Scientist: The target here is a STAS domain-containing protein from Acidiphilium, and what catches my eye is its single tryptophan, sitting on a helix. I have its sequence and that of a starting minibinder, 81 residues long.
Target sequence: MSTTTDTTEQLMLDPILDLKAASPLAQALLARRGGDLRIDAGAVERLGGQCLQVLLSARATWEADGHAFRIGPMSDQMVASLDLFGVGPAAFQFQEDISA
Starting binder sequence: QEFDFFELLLDPDLKDLMEEVNAEAFKFVRSSKKKISKKKLSKILILVLKVVVEAFKNGDNDVEDIIEKVKKAIKEFLEKN

Backbone model:
Amino acid sequence: MSTTTDTTEQLMLDPILDLKAASPLAQALLARRGGDLRIDAGAVERLGGQCLQVLLSARATWEADGHAFRIGPMSDQMVASLDLFGVGPAAFQFQEDISA
Amino acid sequence: QEFDFFELLLDPDLKDLMEEVNAEAFKFVRSSKKKISKKKLSKILILVLKVVVEAFKNGDNDVEDIIEKVKKAIKEFLEKN
Repeated sequence: MSTTTDTTEQLMLDPILDLKAASPLAQALLARRGGDLRIDAGAVERLGGQCLQVLLSARATWEADGHAFRIGPMSDQMVASLDLFGVGPAAFQFQEDISA
Repeated sequence: QEFDFFELLLDPDLKDLMEEVNAEAFKFVRSSKKKISKKKLSKILILVLKVVVEAFKNGDNDVEDIIEKVKKAIKEFLEKN
């Protein structure tokens, strides 16, 4: 365990991720581009398609950059919303290491 | 880079274009007689995004033209499963 340091950025998602939240979400993500990112979706009550498009594009962008993009924890509403769009847990590397 | 358009998401013209195209794309999908699985919905979301961003990067701001490209892309996707 040689690292003490990989600075992982964090971002807490707003409870309401509707159409009006899409630009602020993209801005918050862009501000954190350049390193690994962990996103806290534990407070999410609603996820609209446009905000999902932003999250999916960010995931692809971080992967192309060679950085981790992970969402966890997720609220029940977040999980249910992703399921409606056919997005499984592996899409955002949720629960990568939760057994204990 | 396929999804290296992130700075463009701050462009208010792209935001407005995405809103309009998304609304028409969902209407088009909903009017389809084919049952659309949940997995296909997320792929359609990404497909719409790719078509709009590519058009926008190439200077095409014609909303009606982009909507037709999106509908064509969705049709082709659904025909191939």
What does that tryptophan, W62, offer a binder?

Colleague: A broad aromatic face that greasy side chains can lie against. The target's L29, L30, A58 and T61 are close by, so the neighbourhood is largely nonpolar. Bear in mind that the poses and the verdicts alike are a structure prediction model's view, not lab results.

Scientist: The starting design is the first parent, then. Take a variant with three changes: E7N and L10F in helix 1 of the binder, and L45I in helix 3. How does it compare with the parent in binding to the target?

Colleague: It is predicted to bind worse, so the parent stays. The model has no trustworthy pose for either design, so I can't assign contacts to these residues. E7N removes a negative charge, L10F adds an aromatic ring and L45I only reshapes a greasy side chain. Nothing here separates the three.

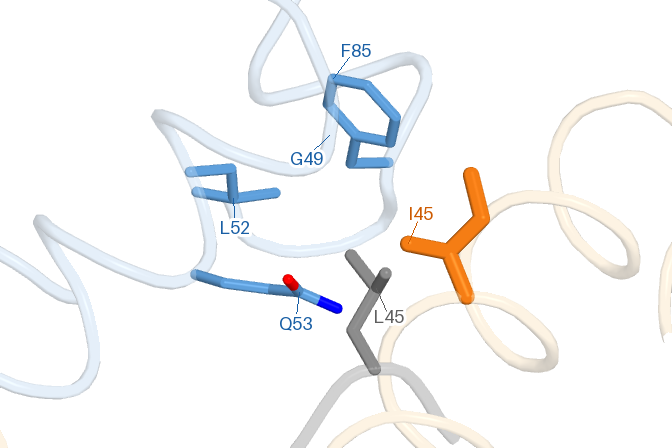
Close-up of L45I, old side chain gray and new one orange, with the target's G49, L52, Q53 and F85 in blue. The close-ups each come from a single predicted structure, whose polar contacts are dashed; the text follows the consensus of the predictions, so the two can differ.

Scientist: Now a single change in helix 1, F6L. Does it give the binder better affinity for the target than the parent has?

Colleague: No, about equal affinity is predicted, and the parent is kept. Leucine is smaller than phenylalanine and lacks the ring, but both are greasy. With the interface still unresolved in the model, there are no contacts to say what F6 does or what L6 would do instead.

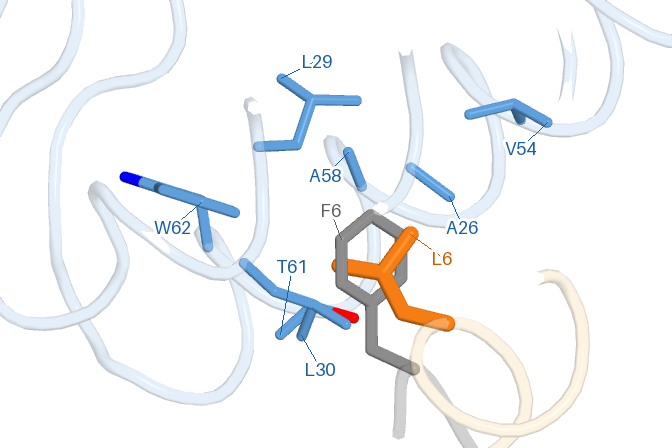
Close-up of F6L, with target residues A26, L29, L30, V54, A58, T61 and W62.

Scientist: What about L10F by itself? Is the binder improved by it?

Colleague: It appears not; the predicted binding worsens, and L10 stays. This isolates one change from the first variant, and it is unfavourable alone. My inference is that the ring is too bulky for this spot on helix 1, though no reliable pose backs that up.

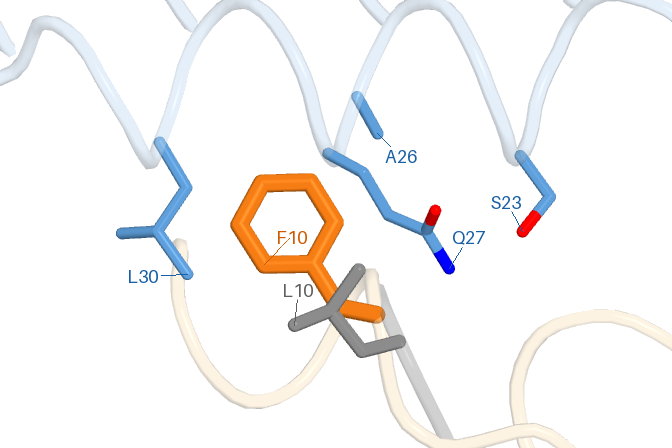
Close-up of L10F, with target residues S23, A26, Q27 and L30.

Scientist: Next, F6I in helix 1 comes together with K38E, near the start of helix 3. Do they favour binding or disfavour it?

Colleague: They disfavour it, by the model's estimate, and neither is carried forward. F6I swaps a ring for a compact branched side chain, while K38E turns a positive charge negative. The charge reversal could well matter, but the pair isn't split and the pose is too uncertain to show either partner.

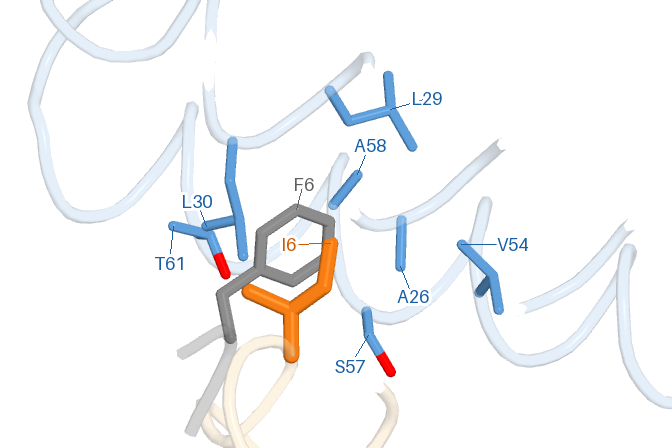
Close-up of F6I, with target residues A26, L29, L30, V54, S57, A58 and T61.

Scientist: Would E7K, another charge reversal but in helix 1, make the binder better?

Colleague: Probably not; it looks worse in the prediction, so E7 remains. Here the change stands alone, so the loss belongs to it. A positive charge seems unwelcome at this position, which I infer from the swap itself, since the model gives no dependable contacts.

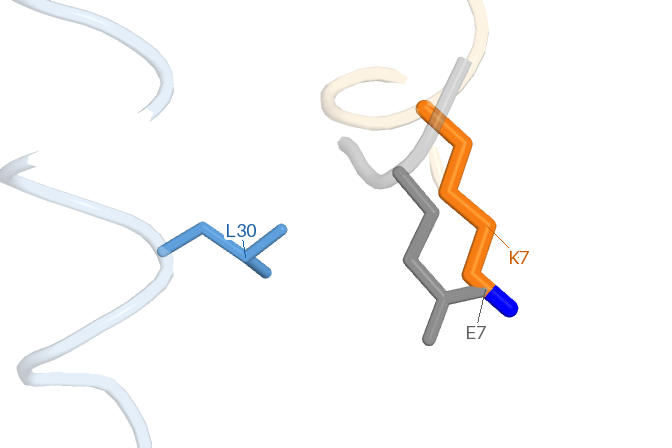
Close-up of E7K, with the target's L30.

Scientist: F3 sits in the loop before helix 1. Following F3L, how does the binder compare with the parent?

Colleague: It is expected to bind comparably, and the parent keeps F3. One greasy side chain replaces another, and the ring appears to bring no special advantage. Whether either touches the target can't be read from so uncertain a pose.

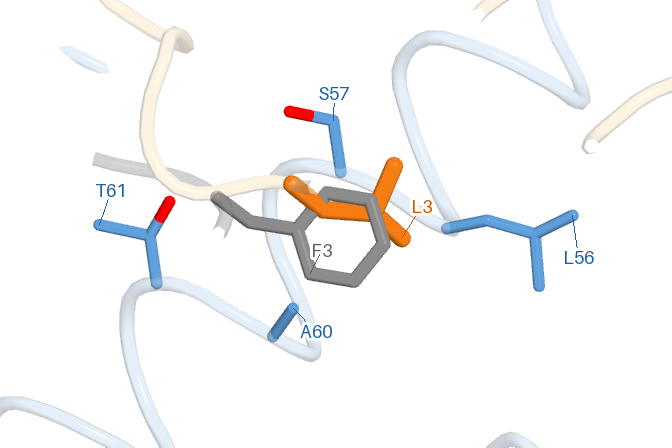
Close-up of F3L, with target residues L56, S57, A60 and T61.

Scientist: Then three changes at once: F6M and L9Q in helix 1, with L45M in helix 3. Does the variant have better affinity than the parent?

Colleague: No, poorer affinity is predicted, and all three are dropped. F6M and L45M keep greasy side chains, whereas L9Q puts a polar one where leucine was. That makes L9Q a reasonable suspect, but only a suspect: the changes come together, and there is no firm interface to examine.

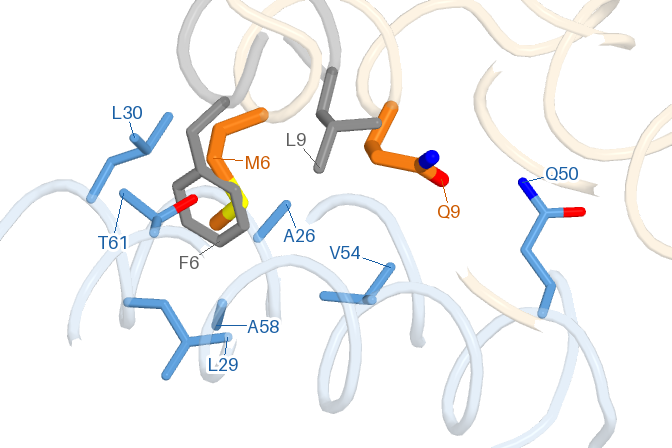
Close-up of F6M and L9Q, with target residues A26, L29, L30, Q50, V54, A58 and T61.

Scientist: Is the binder improved by S42N, in helix 3?

Colleague: It appears not; modelled binding worsens, so S42 stays. Both residues are polar, so polarity is hardly the issue. Asparagine is larger, and its extra size may be what hurts, but the model doesn't place this stretch well enough to tell.

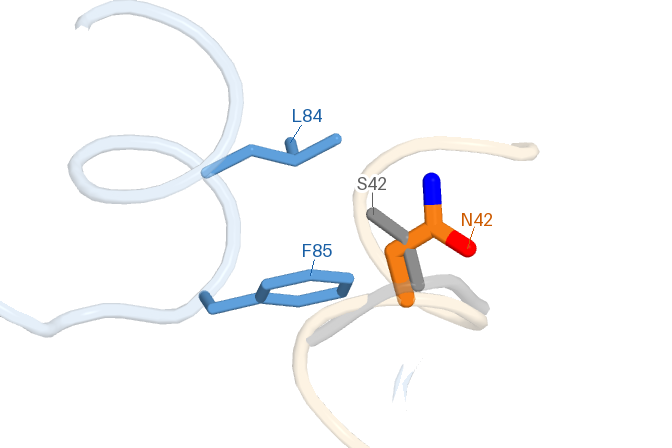
Close-up of S42N, the old binder laid onto the new pose, with target residues L84 and F85.

Scientist: Staying in helix 3, do L41M and L45Q together favour binding or disfavour it?

Colleague: They disfavour it, according to the prediction, and the parent is unchanged. L41M stays greasy and becomes more flexible; L45Q turns a greasy position polar. I lean towards L45Q as the costlier one, but the pair is never separated and no reliable contacts settle it.

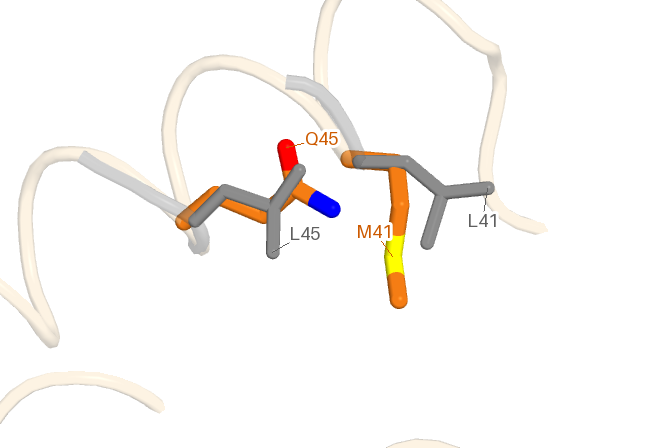
Close-up of L45Q and L41M, the old binder laid onto the new pose, with no target residue near enough to be drawn.

Scientist: Now helix 2. Would K15M, which trades a charge for a greasy side chain, make the binder better?

Colleague: Probably, yes, and by a large margin. K15 has no trustworthy pose in the parent; with M15 the model commits to one. There M15 lies against the target's A22, and its backbone hydrogen-bonds to Q50. A long, flexible, uncharged side chain plausibly suits small, nonpolar A22 better than lysine does. K15M is carried forward, and this variant becomes the parent.

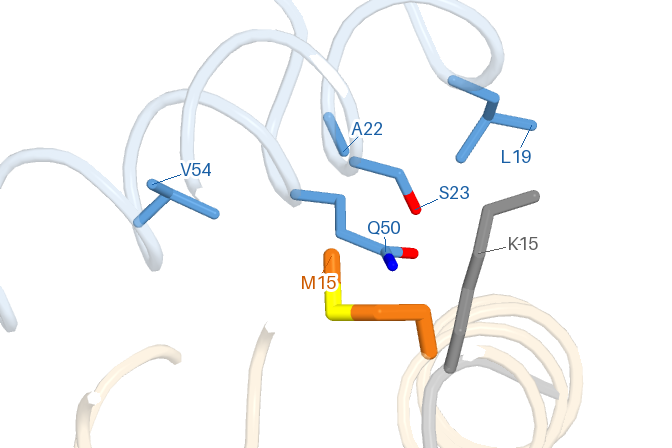
Close-up of K15M, with target residues L19, A22, S23, Q50 and V54.

Scientist: With a pose to look at, take L10A in helix 1 and E19A in helix 2. How does the binder with both compare with the parent?

Colleague: It is predicted to bind better, so both are carried forward. L10 touches A26, Q27 and L30, and A10 keeps only Q27. Position 19 still contacts L19 and still makes its backbone hydrogen bond to Q50, so E19's charge isn't needed for either. Meanwhile F6 reaches W62 and M15 reaches S23. Perhaps less bulk lets the helices settle closer, but the two changes aren't separated.

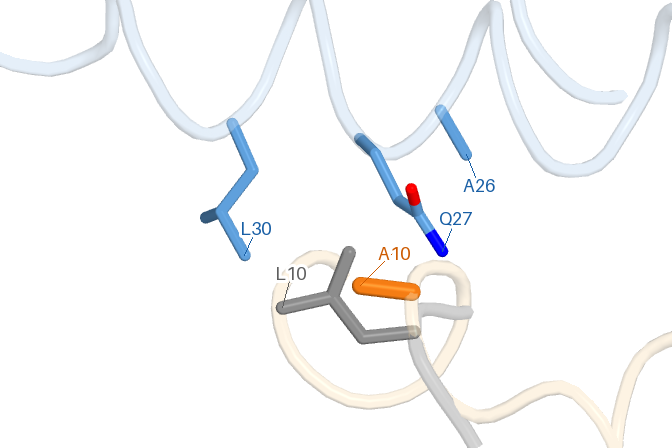
Close-up of L10A, with target residues A26, Q27 and L30.

Scientist: Three more from that new parent: L9F in helix 1, M18Q in helix 2 and L41M in helix 3. Does this variant have better affinity?

Colleague: No, much poorer affinity is predicted, and the parent stands. F9 actually gains contact, with A26, V54 and S57, where L9 only grazes A26 and S57. But M18 sits firmly on Q50, and Q18 merely skims Q50 and Q53. L41 rests on F85, and M41 hardly meets it. A19 also loses its backbone hydrogen bond to Q50. Those losses plausibly outweigh the gain, with no single change to blame.

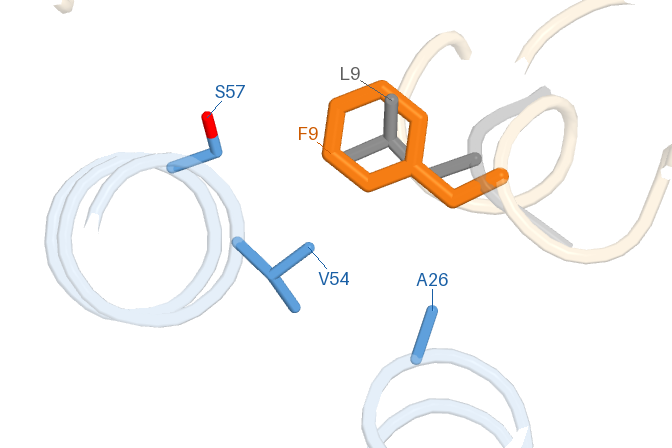
Close-up of L9F, with target residues A26, V54 and S57.

Scientist: F6L returns, this time with S42A in helix 3. Is the binder improved?

Colleague: It appears not; the predicted binding is far worse, and neither change is kept. F6 covers L29, L30, S57, A58, T61 and W62. L6 covers nearly the same set, gaining A26 and losing S57. A42 keeps the backbone-to-backbone hydrogen bond with F85 that S42 makes. E7 even gains a salt bridge with R33, and L9 meets V54, but A19 loses its backbone bond to Q50. That loss may contribute; the rest doesn't account for so large a drop.

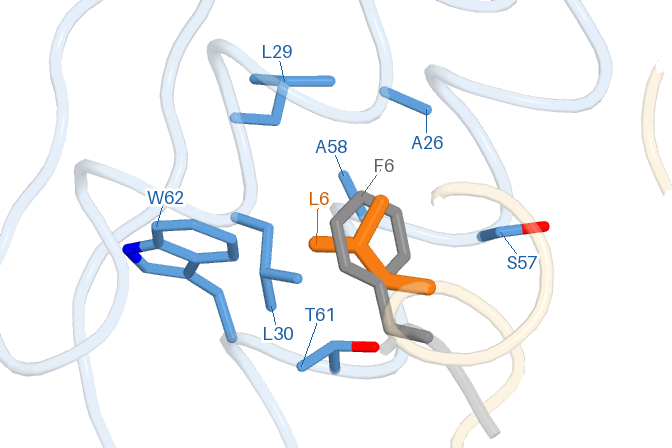
Close-up of F6L, with target residues A26, L29, L30, S57, A58, T61 and W62.

Scientist: And F6L with E76K, far along in helix 4? Do they favour binding or disfavour it?

Colleague: They disfavour it in the model, so the parent holds. Position 76 has no lasting contact with the target before or after, which points suspicion at position 6. There L6 gives up S57 and T61 and picks up A26. New contacts appear elsewhere, L9 with V54, K38 with D83 and L49 with Q53, yet they don't rescue the variant.

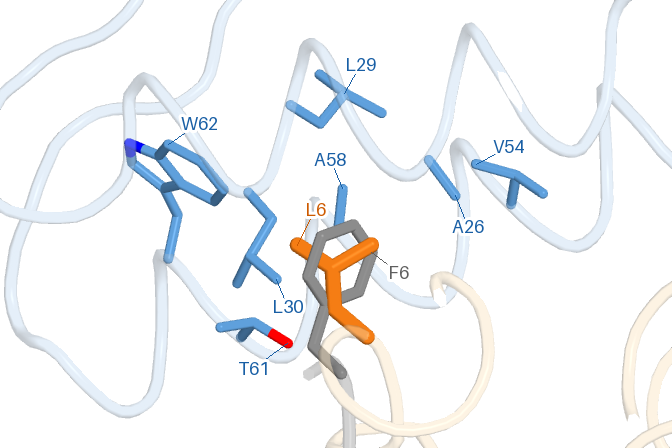
Close-up of F6L, with target residues A26, L29, L30, V54, A58, T61 and W62.

Scientist: Then the clean test: would F6L alone make the binder better?

Colleague: Probably not; it looks worse, and F6 stays. L6 swaps S57 for A26 and otherwise touches the same residues, W62 included. So the contact list barely changes, and I infer that the lost aromatic ring is what costs. In the starting design the same change is predicted neutral, but there the model has no settled interface for the ring to serve.

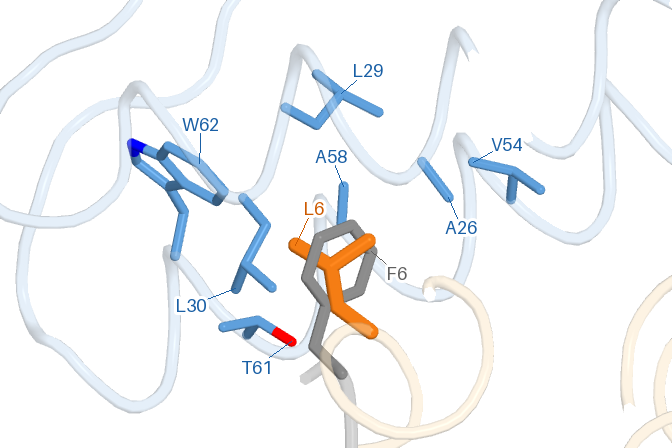
Close-up of F6L as a single change, with target residues A26, L29, L30, V54, A58, T61 and W62.

Scientist: Back to helix 3 for three enlargements: S42M, L45Y and I46F. How does this variant compare with the parent?

Colleague: It is predicted to bind far worse, and none is carried forward. M42 gains contact with F85 and V87 but loses S42's backbone bond to F85. Y45 keeps its backbone bond to Q53 and its contact with F85, trading L52 for G49. F46 still meets L56, as I46 does. L41 comes away from F85. Added bulk may be pushing this helix out of place, though no one change can be singled out.

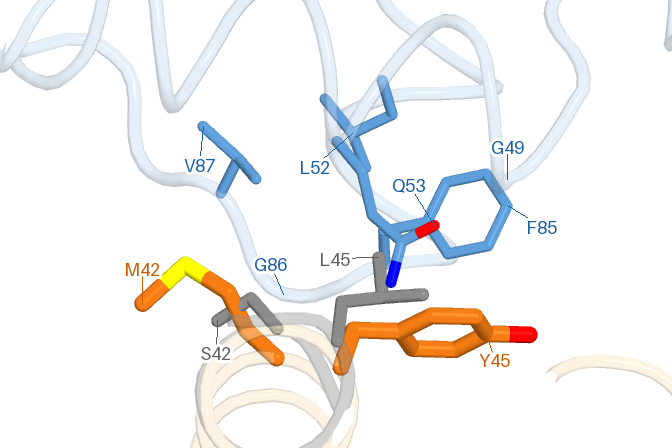
Close-up of L45Y and S42M, with target residues G49, L52, Q53, F85, G86 and V87.

Scientist: Another spread-out set: F3Y in the loop, A19V in helix 2 and L49F in helix 3. Better affinity than the parent?

Colleague: No, far poorer affinity is predicted, and the parent remains. The model loses its confident pose altogether. In the parent, F3 has no steady contact, A19 touches L19 and bonds through its backbone to Q50, and L49 just brushes Q53 and S57. Larger side chains at 19 and 49 may not fit, but the three aren't separated.

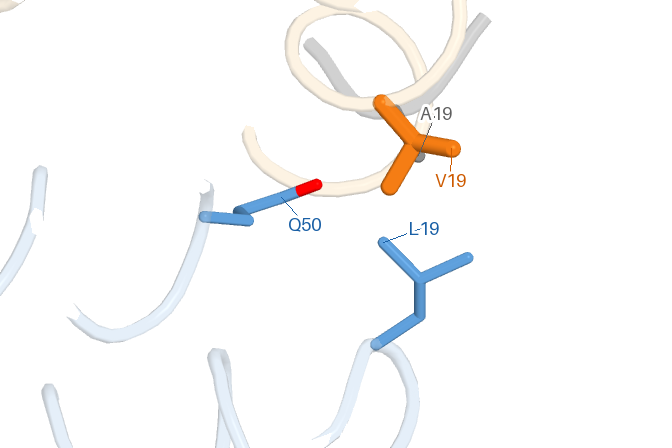
Close-up of A19V, with target residues L19 and Q50.

Scientist: Three gentler swaps in helix 3, then: L41I, S42A and I46M. Is the binder improved by them?

Colleague: It appears so; binding is predicted to be better, and all three are carried forward. The contacts hardly explain it: I41 still rests on F85, A42 still makes the backbone-to-backbone bond with F85, and M46 still meets L56. What can be said is that S42's hydroxyl isn't needed for that bond, and that greasy side chains are kept at 41 and 46. The gain belongs to the set.

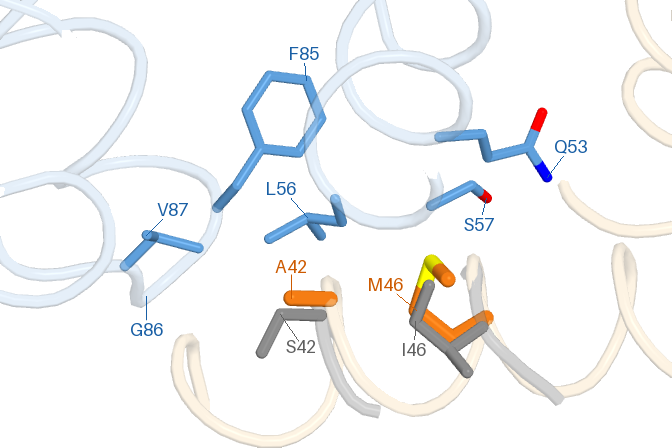
Close-up of S42A and I46M, with target residues Q53, L56, S57, F85, G86 and V87.

Scientist: One more on this newest parent: does L49I, further along helix 3, favour binding or disfavour it?

Colleague: It disfavours it, the model suggests, so L49 stays. Both L49 and I49 touch Q53, so the contacts don't show why. The two side chains are equally greasy and differ only in shape, so shape is the likeliest cause.

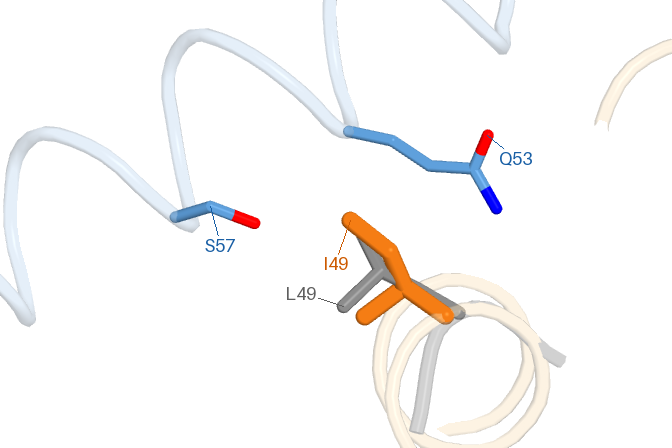
Close-up of L49I, with target residues Q53 and S57.

Scientist: So which design stands as the overall best?

Colleague: The parent of that last variant, which carries K15M, L10A, E19A, L41I, S42A and I46M. It is predicted to bind far better than the starting design, with a confident modelled interface.
Best design sequence: QEFDFFELLADPDLMDLMAEVNAEAFKFVRSSKKKISKKKIAKILMLVLKVVVEAFKNGDNDVEDIIEKVKKAIKEFLEKN

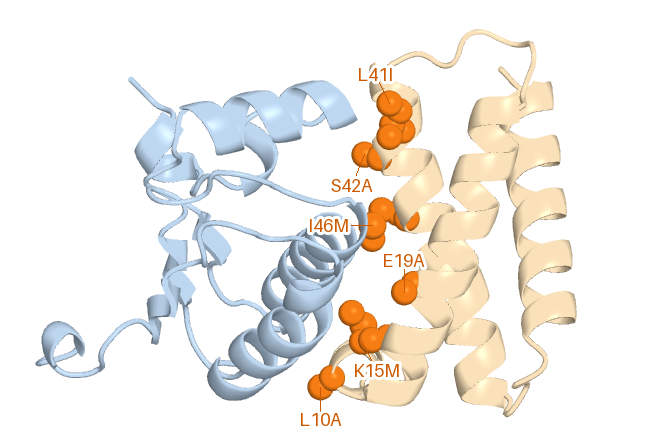
The whole final complex, target pale blue and binder pale orange, with the side chains that differ from the start as orange spheres.

Scientist: What does this target want from a binder, then?

Colleague: The predictions favor a mostly greasy face with a few well-placed polar contacts. At position 6 they favor an aromatic: F6 covers L29, L30, S57, A58, T61 and W62, and leucine there costs predicted affinity once the pose is settled. At 15 they favor a long, uncharged side chain, with M15 against A22, S23 and Q50. M18 covers Q50 and Q53, and glutamine there appears only in a losing set.

In helix 3, greasy side chains at 41, 45 and 46 meet F85, Q53 and L56. The backbone at 42 bonds to F85, and alanine there is tolerated in the best design, while asparagine alone is disfavoured. Leucine is preferred to isoleucine at 49.

Charge should match the target: D4 pairs with R33 and K38 with D83, while N22 hydrogen-bonds to Q53. Lysine at 7 is best avoided, as is phenylalanine at 10. Small residues at 10 and 19 belong to an improved pair, so their separate worth is open. Bulky swaps at 19, 42, 45, 46 and 49 occur in variants that fare far worse, but always in groups, so caution there is sensible rather than proven.